# Reshaping a helical minibinder against a GNAT family N-acetyltransferase

The binder covers a patch of helices and loops on a GNAT family N-acetyltransferase, where charged side chains lie among prolines and other nonpolar groups. It is a 71-residue minibinder that meets this surface with two helices.

Target sequence: MELIIRGREPSDAAGFQRLYSHPDVYRWTTQLPFPSVATWQKKFERMDSEGYIGFVAELDGKMVGELTLFVENRPRTRHGLSFGIGVDPAFSGRGIGERLIRSGLDYAFNWLGATRVELEVFHDNERARRLYQRIGFEQEGVRRKACLRDGEYHDIILMALLRGE

Starting binder: SEEEKEENEEKIKNILIDLENLFELFRDYSKILKENKGDPEAEENFRRFLKQFPEQLKYILRRLIRELKKQ

Predicted starting complex, target first:
Amino acid sequence: MELIIRGREPSDAAGFQRLYSHPDVYRWTTQLPFPSVATWQKKFERMDSEGYIGFVAELDGKMVGELTLFVENRPRTRHGLSFGIGVDPAFSGRGIGERLIRSGLDYAFNWLGATRVELEVFHDNERARRLYQRIGFEQEGVRRKACLRDGEYHDIILMALLRGE
Amino acid sequence: SEEEKEENEEKIKNILIDLENLFELFRDYSKILKENKGDPEAEENFRRFLKQFPEQLKYILRRLIRELKKQ
């Protein structure tokens, strides 16, 4: 089976809808569960108008993950980007998340001029935190009780990677 | 108008994809549970999906019927 990283296309809204309908996925993000394809199409339009860069992981023609770079357009902060990521849990354990992150980092550092890439992660998402640490992300802070999940407010860990690290 | 007809057809297409994706999650969880036998988190996430399934199905079908009535 061959894994391909490619740019996001408008037709990927169907794949995003399916991906973010998984509890294994949406519970670890700020996405609300059960958005429609139409909702994702509108989100793509907004992301495109913001200049965000989308990547899709595709395995044998099936979308199995996505990474979106959130660009900053203000002159004093545009050297720093952040991202969101989701991986199909039916294809977990295959390095898809790491491949997506490393592709996004290459694009951010080498084509967008970023010197800093940031992320947010649930405090209790140990698997994701270990992956980010292995890639070189370092913790910069804690947003206390910053995200609701399942009726409880959870701490969010802030991490960043600087170019050259 | 032609734009209204095309918009209605696109809405129906998207709703049918929502429906297809809802059922495909069963296939996804069959694989997830097989590959993660005995994992309480995997089992709990499947139960979360099953709990939501009837309401999501009802909502999707209601949307579909509404758009079909516009034809």
């Amino acid at each position: 089976m061959e894994l391909i990283i490619r740019g996001r296309e408008p037709s990927d809204a169907a794949g995003f809808q399916r991906l973010y309908s998984h509890p294994d996925v949406y519970r670890w993000t700020t996405q609300l569960p059960f958005p429609s394809v139409a909702t994702w199409q509108k989100k793509f339009e907004r992301m495109d108008s913001e200049g965000y860069i989308g990547f899709v992981a595709e395995l044998d023609g099936k979308m199995v993950g996505e990474l979106t770079l959130f660009v900053e357009n203000r002159p004093r902060t545009r050297h720093g980007l952040s991202f969101g990521i989701g991986v199909d849990p039916a294809f977990s354990g295959r390095g898809i998340g790491e491949r997506l992150i490393r592709s996004g980092l290459d694009y951010a550092f080498n084509w967008l001029g970023a010197t800093r890439v940031e992320l947010e992660v649930f405090h209790d998402n140990e698997r994701a935190r270990r992956l980010y640490q292995r890639i070189g992300f370092e913790q910069e802070g804690v947003r206390r009780k910053a995200c609701l999940r399942d009726g409880e407010y959870h701490d969010i860990i802030l991490m960043a990677l600087l170019r050259g690290e | 108008s032609e734009e209204e007809k095309e918009e209605n057809e696109e809405k129906i297409k998207n709703i049918l994809i929502d429906l297809e994706n809802l059922f495909e999650l069963f296939r996804d969880y069959s694989k997830i549970l097989k590959e993660n036998k005995g994992d309480p988190e995997a089992e709990e996430n499947f139960r979360r999906f099953l709990k939501q399934f009837p309401e999501q199905l009802k909502y999707i079908l209601r949307r579909l019927i509404r758009e079909l009535k516009k034809q």

All structures and binding effects here are computed predictions, not laboratory measurements. Each mutant is built on, and compared with, the best design so far, called the working design. Target residues are always labelled as such; all others are the binder's.

## The middle of both helices

For N45Y, the predicted binding verdict is strongly unfavorable. On helix 2, N45 rests against target P23 and D24 and hydrogen-bonds to the latter. Tyrosine keeps only the packing against target D24, suggesting that here the ring finds little to make up for what it displaces.

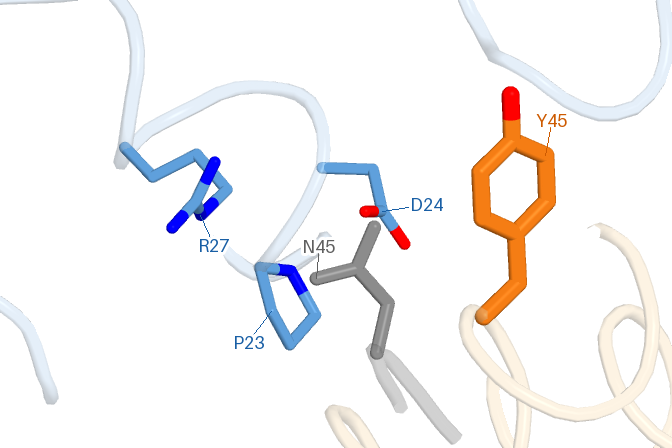
N45Y near target P23, D24 and R27, with the old side chain gray, the new one orange and target residues blue. These views use one predicted model apiece and draw its polar contacts as dashes; the discussion ignores those that don't recur across predictions.

Introduced together, N21S and R48K are predicted to impair binding severely. On helix 1, serine keeps the hydrogen bond to target Q17 but loses the target's A14 backbone and R18. On helix 2, lysine gives up target P23 and the salt bridge to target D150, yet stays near the like-charged target R27. Either mutation could be responsible.

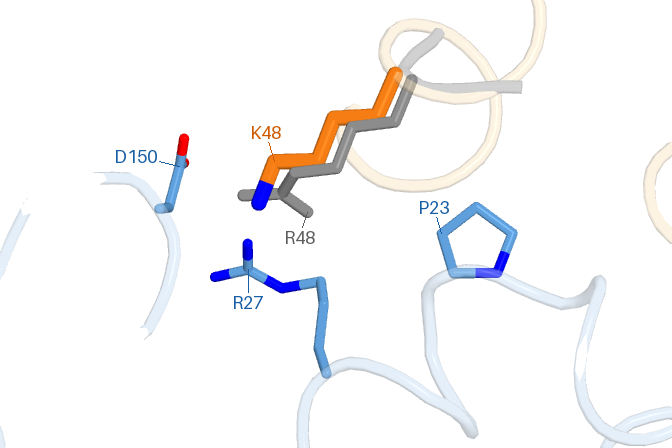
R48K beside target P23, R27 and D150.

With L25I, the modelled complex seems more tightly bound, and the mutation enters the working design. Both side chains lie against target S21 and H22 from helix 1. D28 gains target A90 while N45 loses its hydrogen bond, so the contacts do not clearly explain the improvement.

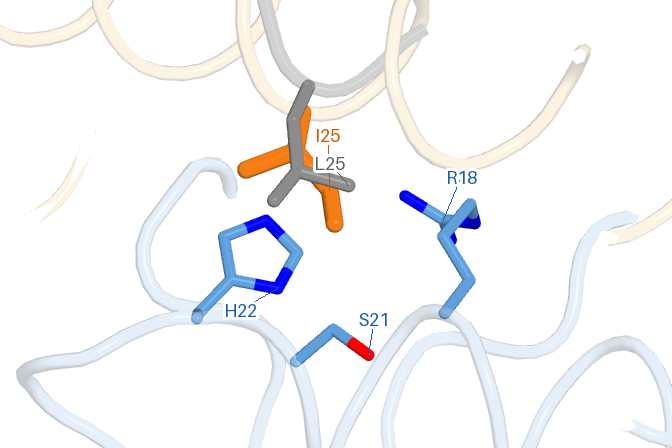
L25I beside target R18, S21 and H22.

## Around the target's F34 to V37 stretch

The computed verdict on D18N with Q56V is strongly unfavorable. D18, on helix 1, touches target S36 and V37 and hydrogen-bonds to the latter's backbone. Asparagine turns to target Q17 and F34, while V56 on helix 2 keeps target F34 and adds target P23. The binder shifts and N14 loses its contacts, perhaps because a carboxylate at position 18 anchors this end.

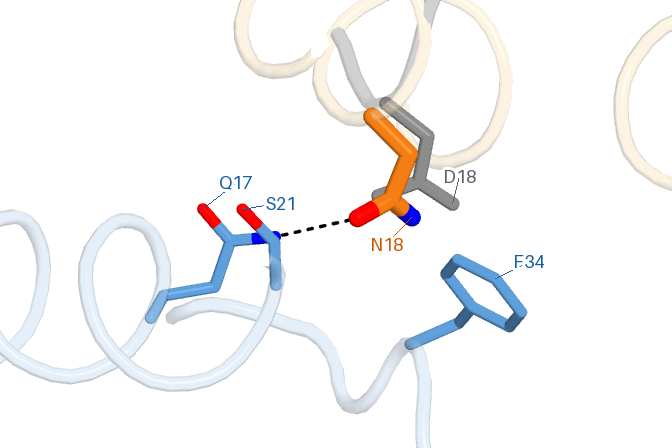
D18N near target Q17, S21 and F34, with the old binder laid onto the new pose.

In this binder, D18E and E55R together improve predicted binding, and both are carried forward. Glutamate preserves the charge and the backbone bond to target V37, and its longer chain also reaches target Q17. Position 55, on helix 2, has no stable contact before or after, while E41 gains a salt bridge to target R127. The contacts point toward E18, although its effect is not isolated.

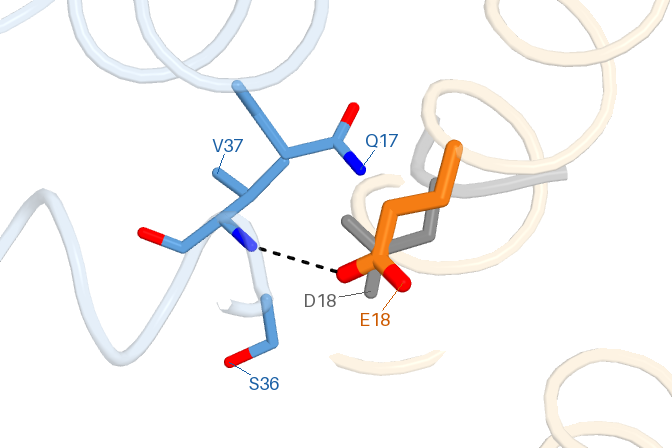
D18E beside target Q17, S36 and V37.

## Facing target H22 to D24

With I25Y and R48Q, the complex is predicted to be far more loosely bound. I25 had nestled against target R18, S21 and H22, and R48 against target P23 and R27. The mutant cannot be placed reliably, so crowding by the tyrosine is only a guess.

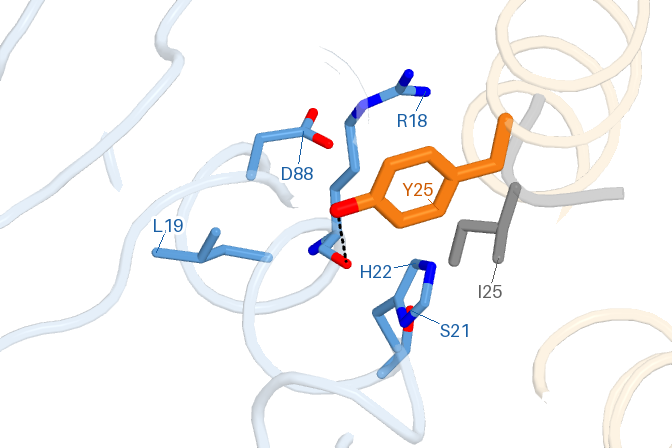
I25Y among target R18, L19, S21, H22 and D88.

For I25L with Y29V, the predicted verdict is strongly unfavorable. Leucine retains isoleucine's partners. On helix 1, V29 still touches target H22 and P23 but loses tyrosine's packing and hydrogen bonds with target D24. Valine is probably too short here, though this mutant also undoes the helpful L25I.

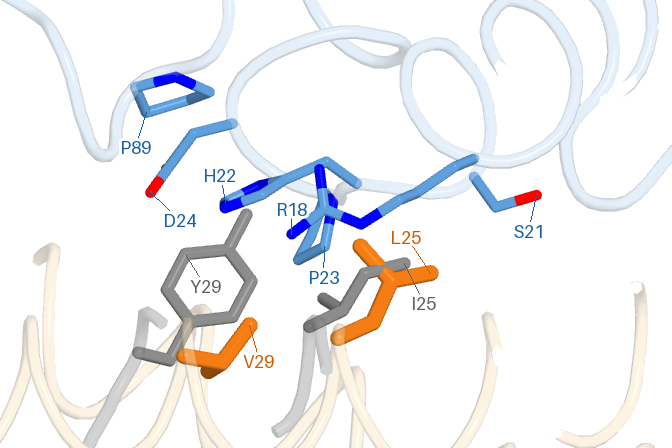
I25L and Y29V near target R18, S21, H22, P23, D24 and P89.

Introducing N45Y with R63H has essentially no effect on predicted binding, and neither is kept. Y45 again gives up the hydrogen bond to target D24, but now also reaches target P89, which may offset the contacts Y29 loses. Farther along helix 2, H63 drops a glancing contact with target S36.

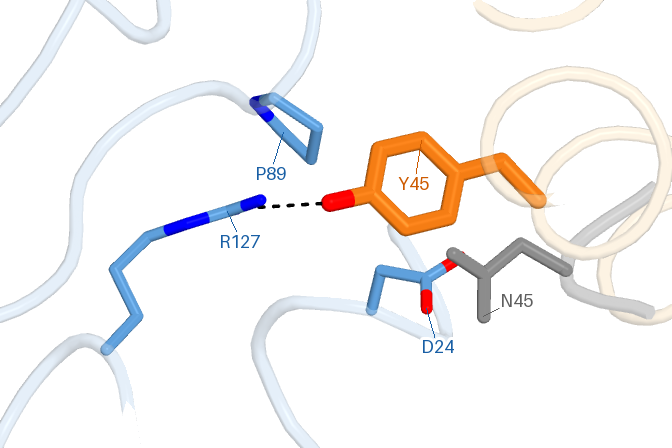
N45Y beside target D24, P89 and R127.

## The N-terminal stretch of helix 1

With E10K, the modelled complex seems about as tightly bound, and the working design stands. Either side chain merely grazes target Q41, so charge appears to matter little at this edge.

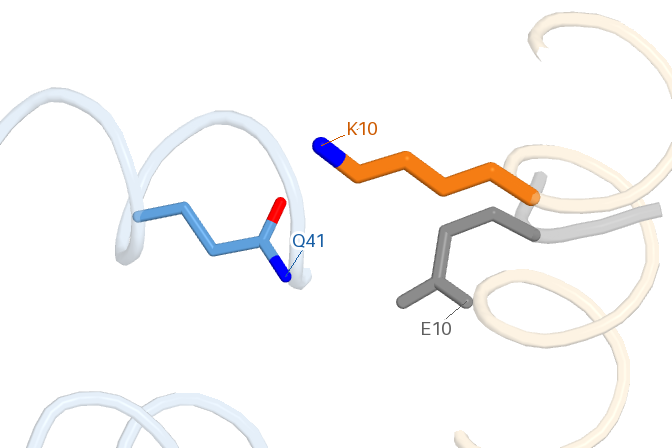
E10K beside target Q41.

The computed verdict on I17D with E24P is strongly unfavorable. D17 sets a charge against the nonpolar target A14, which isoleucine only brushed. P24 loses glutamate's packing against target R18 and its salt bridge to target K62. Proline also lacks the backbone hydrogen that helical bonding needs, so both mutations are plausible culprits.

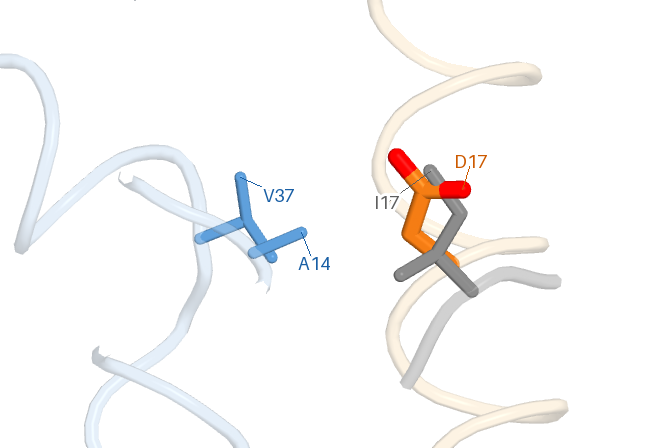
I17D near target A14 and V37.

## Over target P23 and its neighbors

On its own, F49I is predicted to impair binding. Both side chains meet target P23 from helix 2, but Y29 loses a hydrogen bond to target D24 and N45 no longer packs there. Isoleucine branches right beside the backbone, which suits helices less well and may disturb this patch.

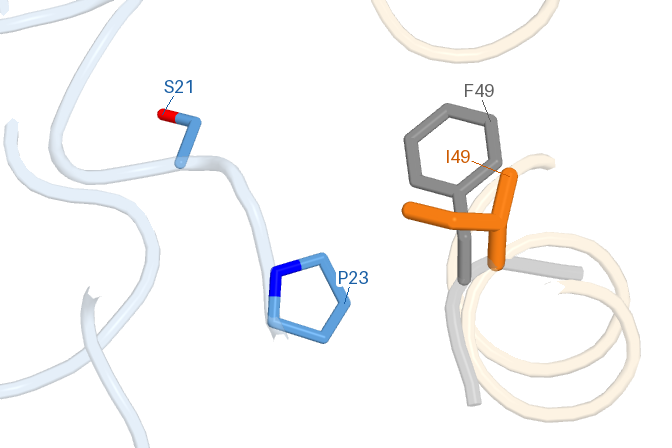
F49I beside target S21 and P23.

With D28E and F49L, the modelled complex seems about as tightly bound, and neither is adopted. The longer E28, on helix 1, adds salt bridges to target R18 and K62, while L49 maintains contact with target P23. Elsewhere, N21 loses its backbone bond to target A14. Helix-friendly leucine may be tolerated, or the new salt bridges may mask a cost.

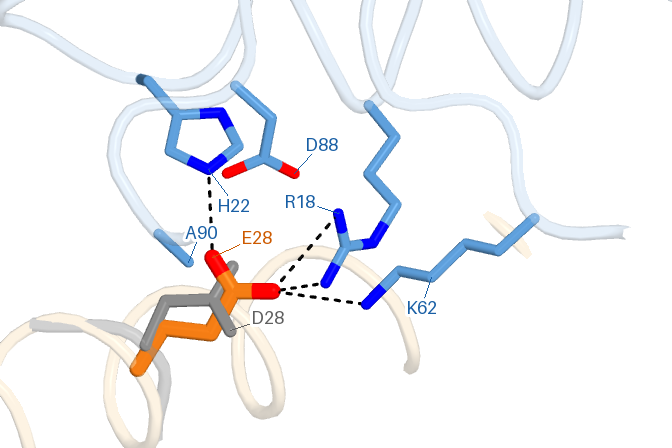
D28E among target R18, H22, K62, D88 and A90.

For R48N with F49T, the predicted verdict is strongly unfavorable. N48 lets go of target P23 and R27, and T49 scarcely reaches target P23. Shortening both side chains probably uncovers that proline, and neither replacement favors a helix.

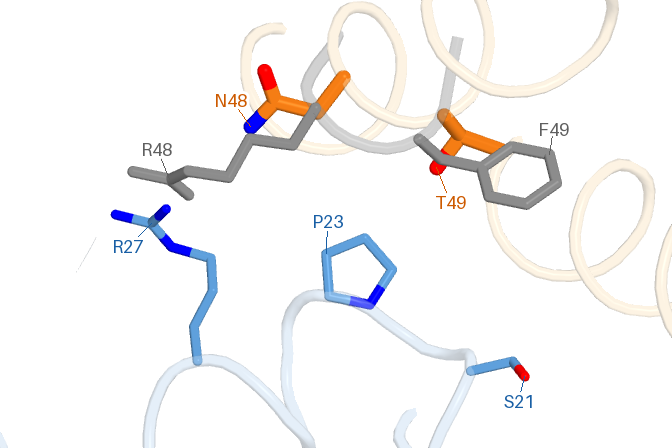
R48N and F49T near target S21, P23 and R27.

Placed in the working design, F49P is expected to impair binding severely. Proline still touches target P23, but Y29 loses packing and a hydrogen bond at target D24, and I25 leaves target R18. Strain in helix 2 is a likely cause.

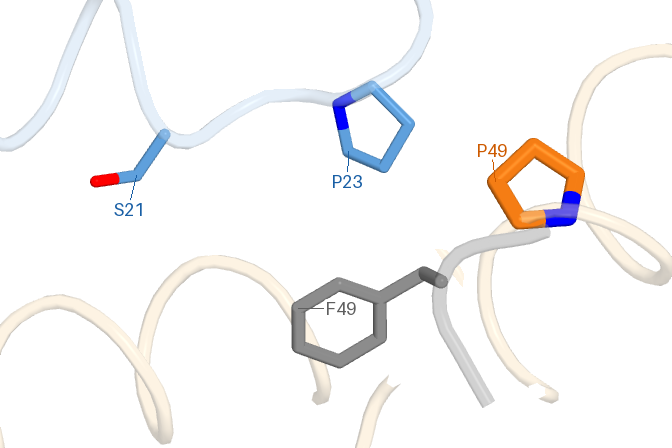
F49P beside target S21 and P23.

## From target R18 across to the P89 loop

With N21E, the modelled complex seems far more loosely bound. Glutamate gains a salt bridge to target R18 but loses the hydrogen bonds to the target's Q17 and A14 backbone. E24 also parts from target R18 and K62. Asparagine's amide can both donate and accept hydrogen bonds, a fit that an added charge pair apparently cannot replace.

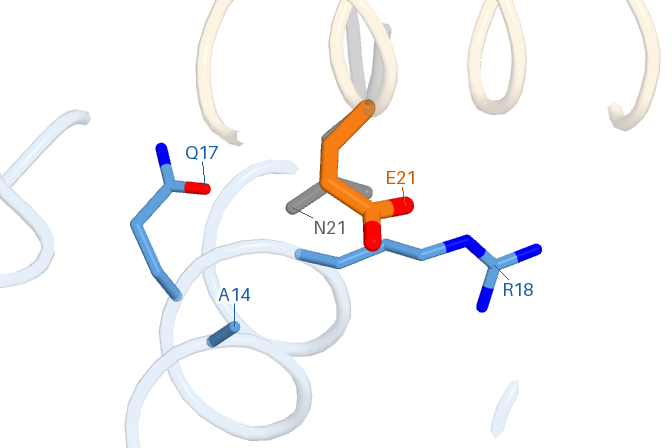
N21E beside target A14, Q17 and R18.

For I32A with N45Y, the predicted verdict is favorable, and both are kept. On helix 1, A32 holds target A90 but releases target P89. Y45 trades asparagine's hydrogen bond for packing that spans target D24 and P89, while E24 and D28 gain salt bridges to target R18 and K62, respectively. Tyrosine reaches that proline in both mutants where it is tolerated, and alanine may give it more room, although I32A is never tested alone.

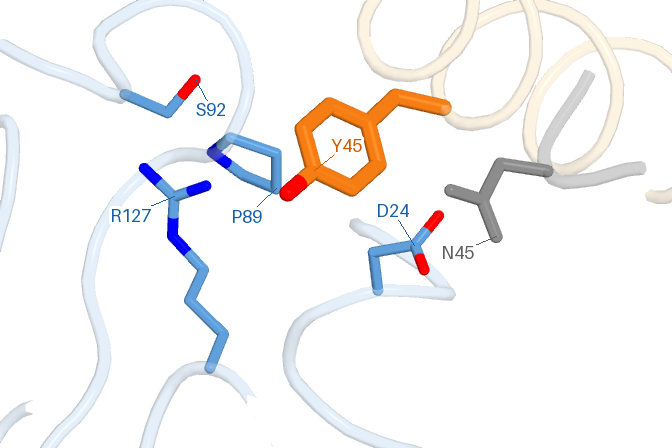
N45Y among target D24, P89, S92 and R127.

## The whole interface

The best design carries D18E, L25I, I32A, N45Y and E55R. It is predicted to bind far better than the starting binder, with a confidently modelled interface.

Final binder: SEEEKEENEEKIKNILIELENLFEIFRDYSKALKENKGDPEAEEYFRRFLKQFPRQLKYILRRLIRELKKQ

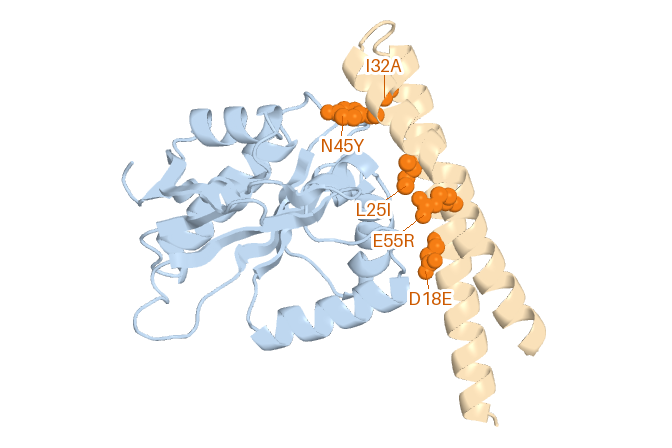
The final complex, with the target pale blue, the binder pale orange and side chains that differ from the start as orange spheres.

On helix 1, the predictions favor a carboxylate at position 18 against the backbone of target V37, asparagine at 21 beside target A14 and Q17, and acids at 24 and 28 toward the basic patch of target R18 and K62. Around target H22, they favor isoleucine at 25 and a large side chain such as tyrosine at 29.

On helix 2, they favor tyrosine at 45 reaching target P89, paired with a small residue at 32 on helix 1. They also favor keeping arginine at 48, which ends up bridged to target D24, and phenylalanine, or possibly leucine, at 49 over target P23.

They argue against proline within either helix, isoleucine or threonine at 49 and replacing N21. More tentatively, since these changes come paired with others, they also disfavor removing the charge at 18, enlarging 25, and shortening 29 or 48.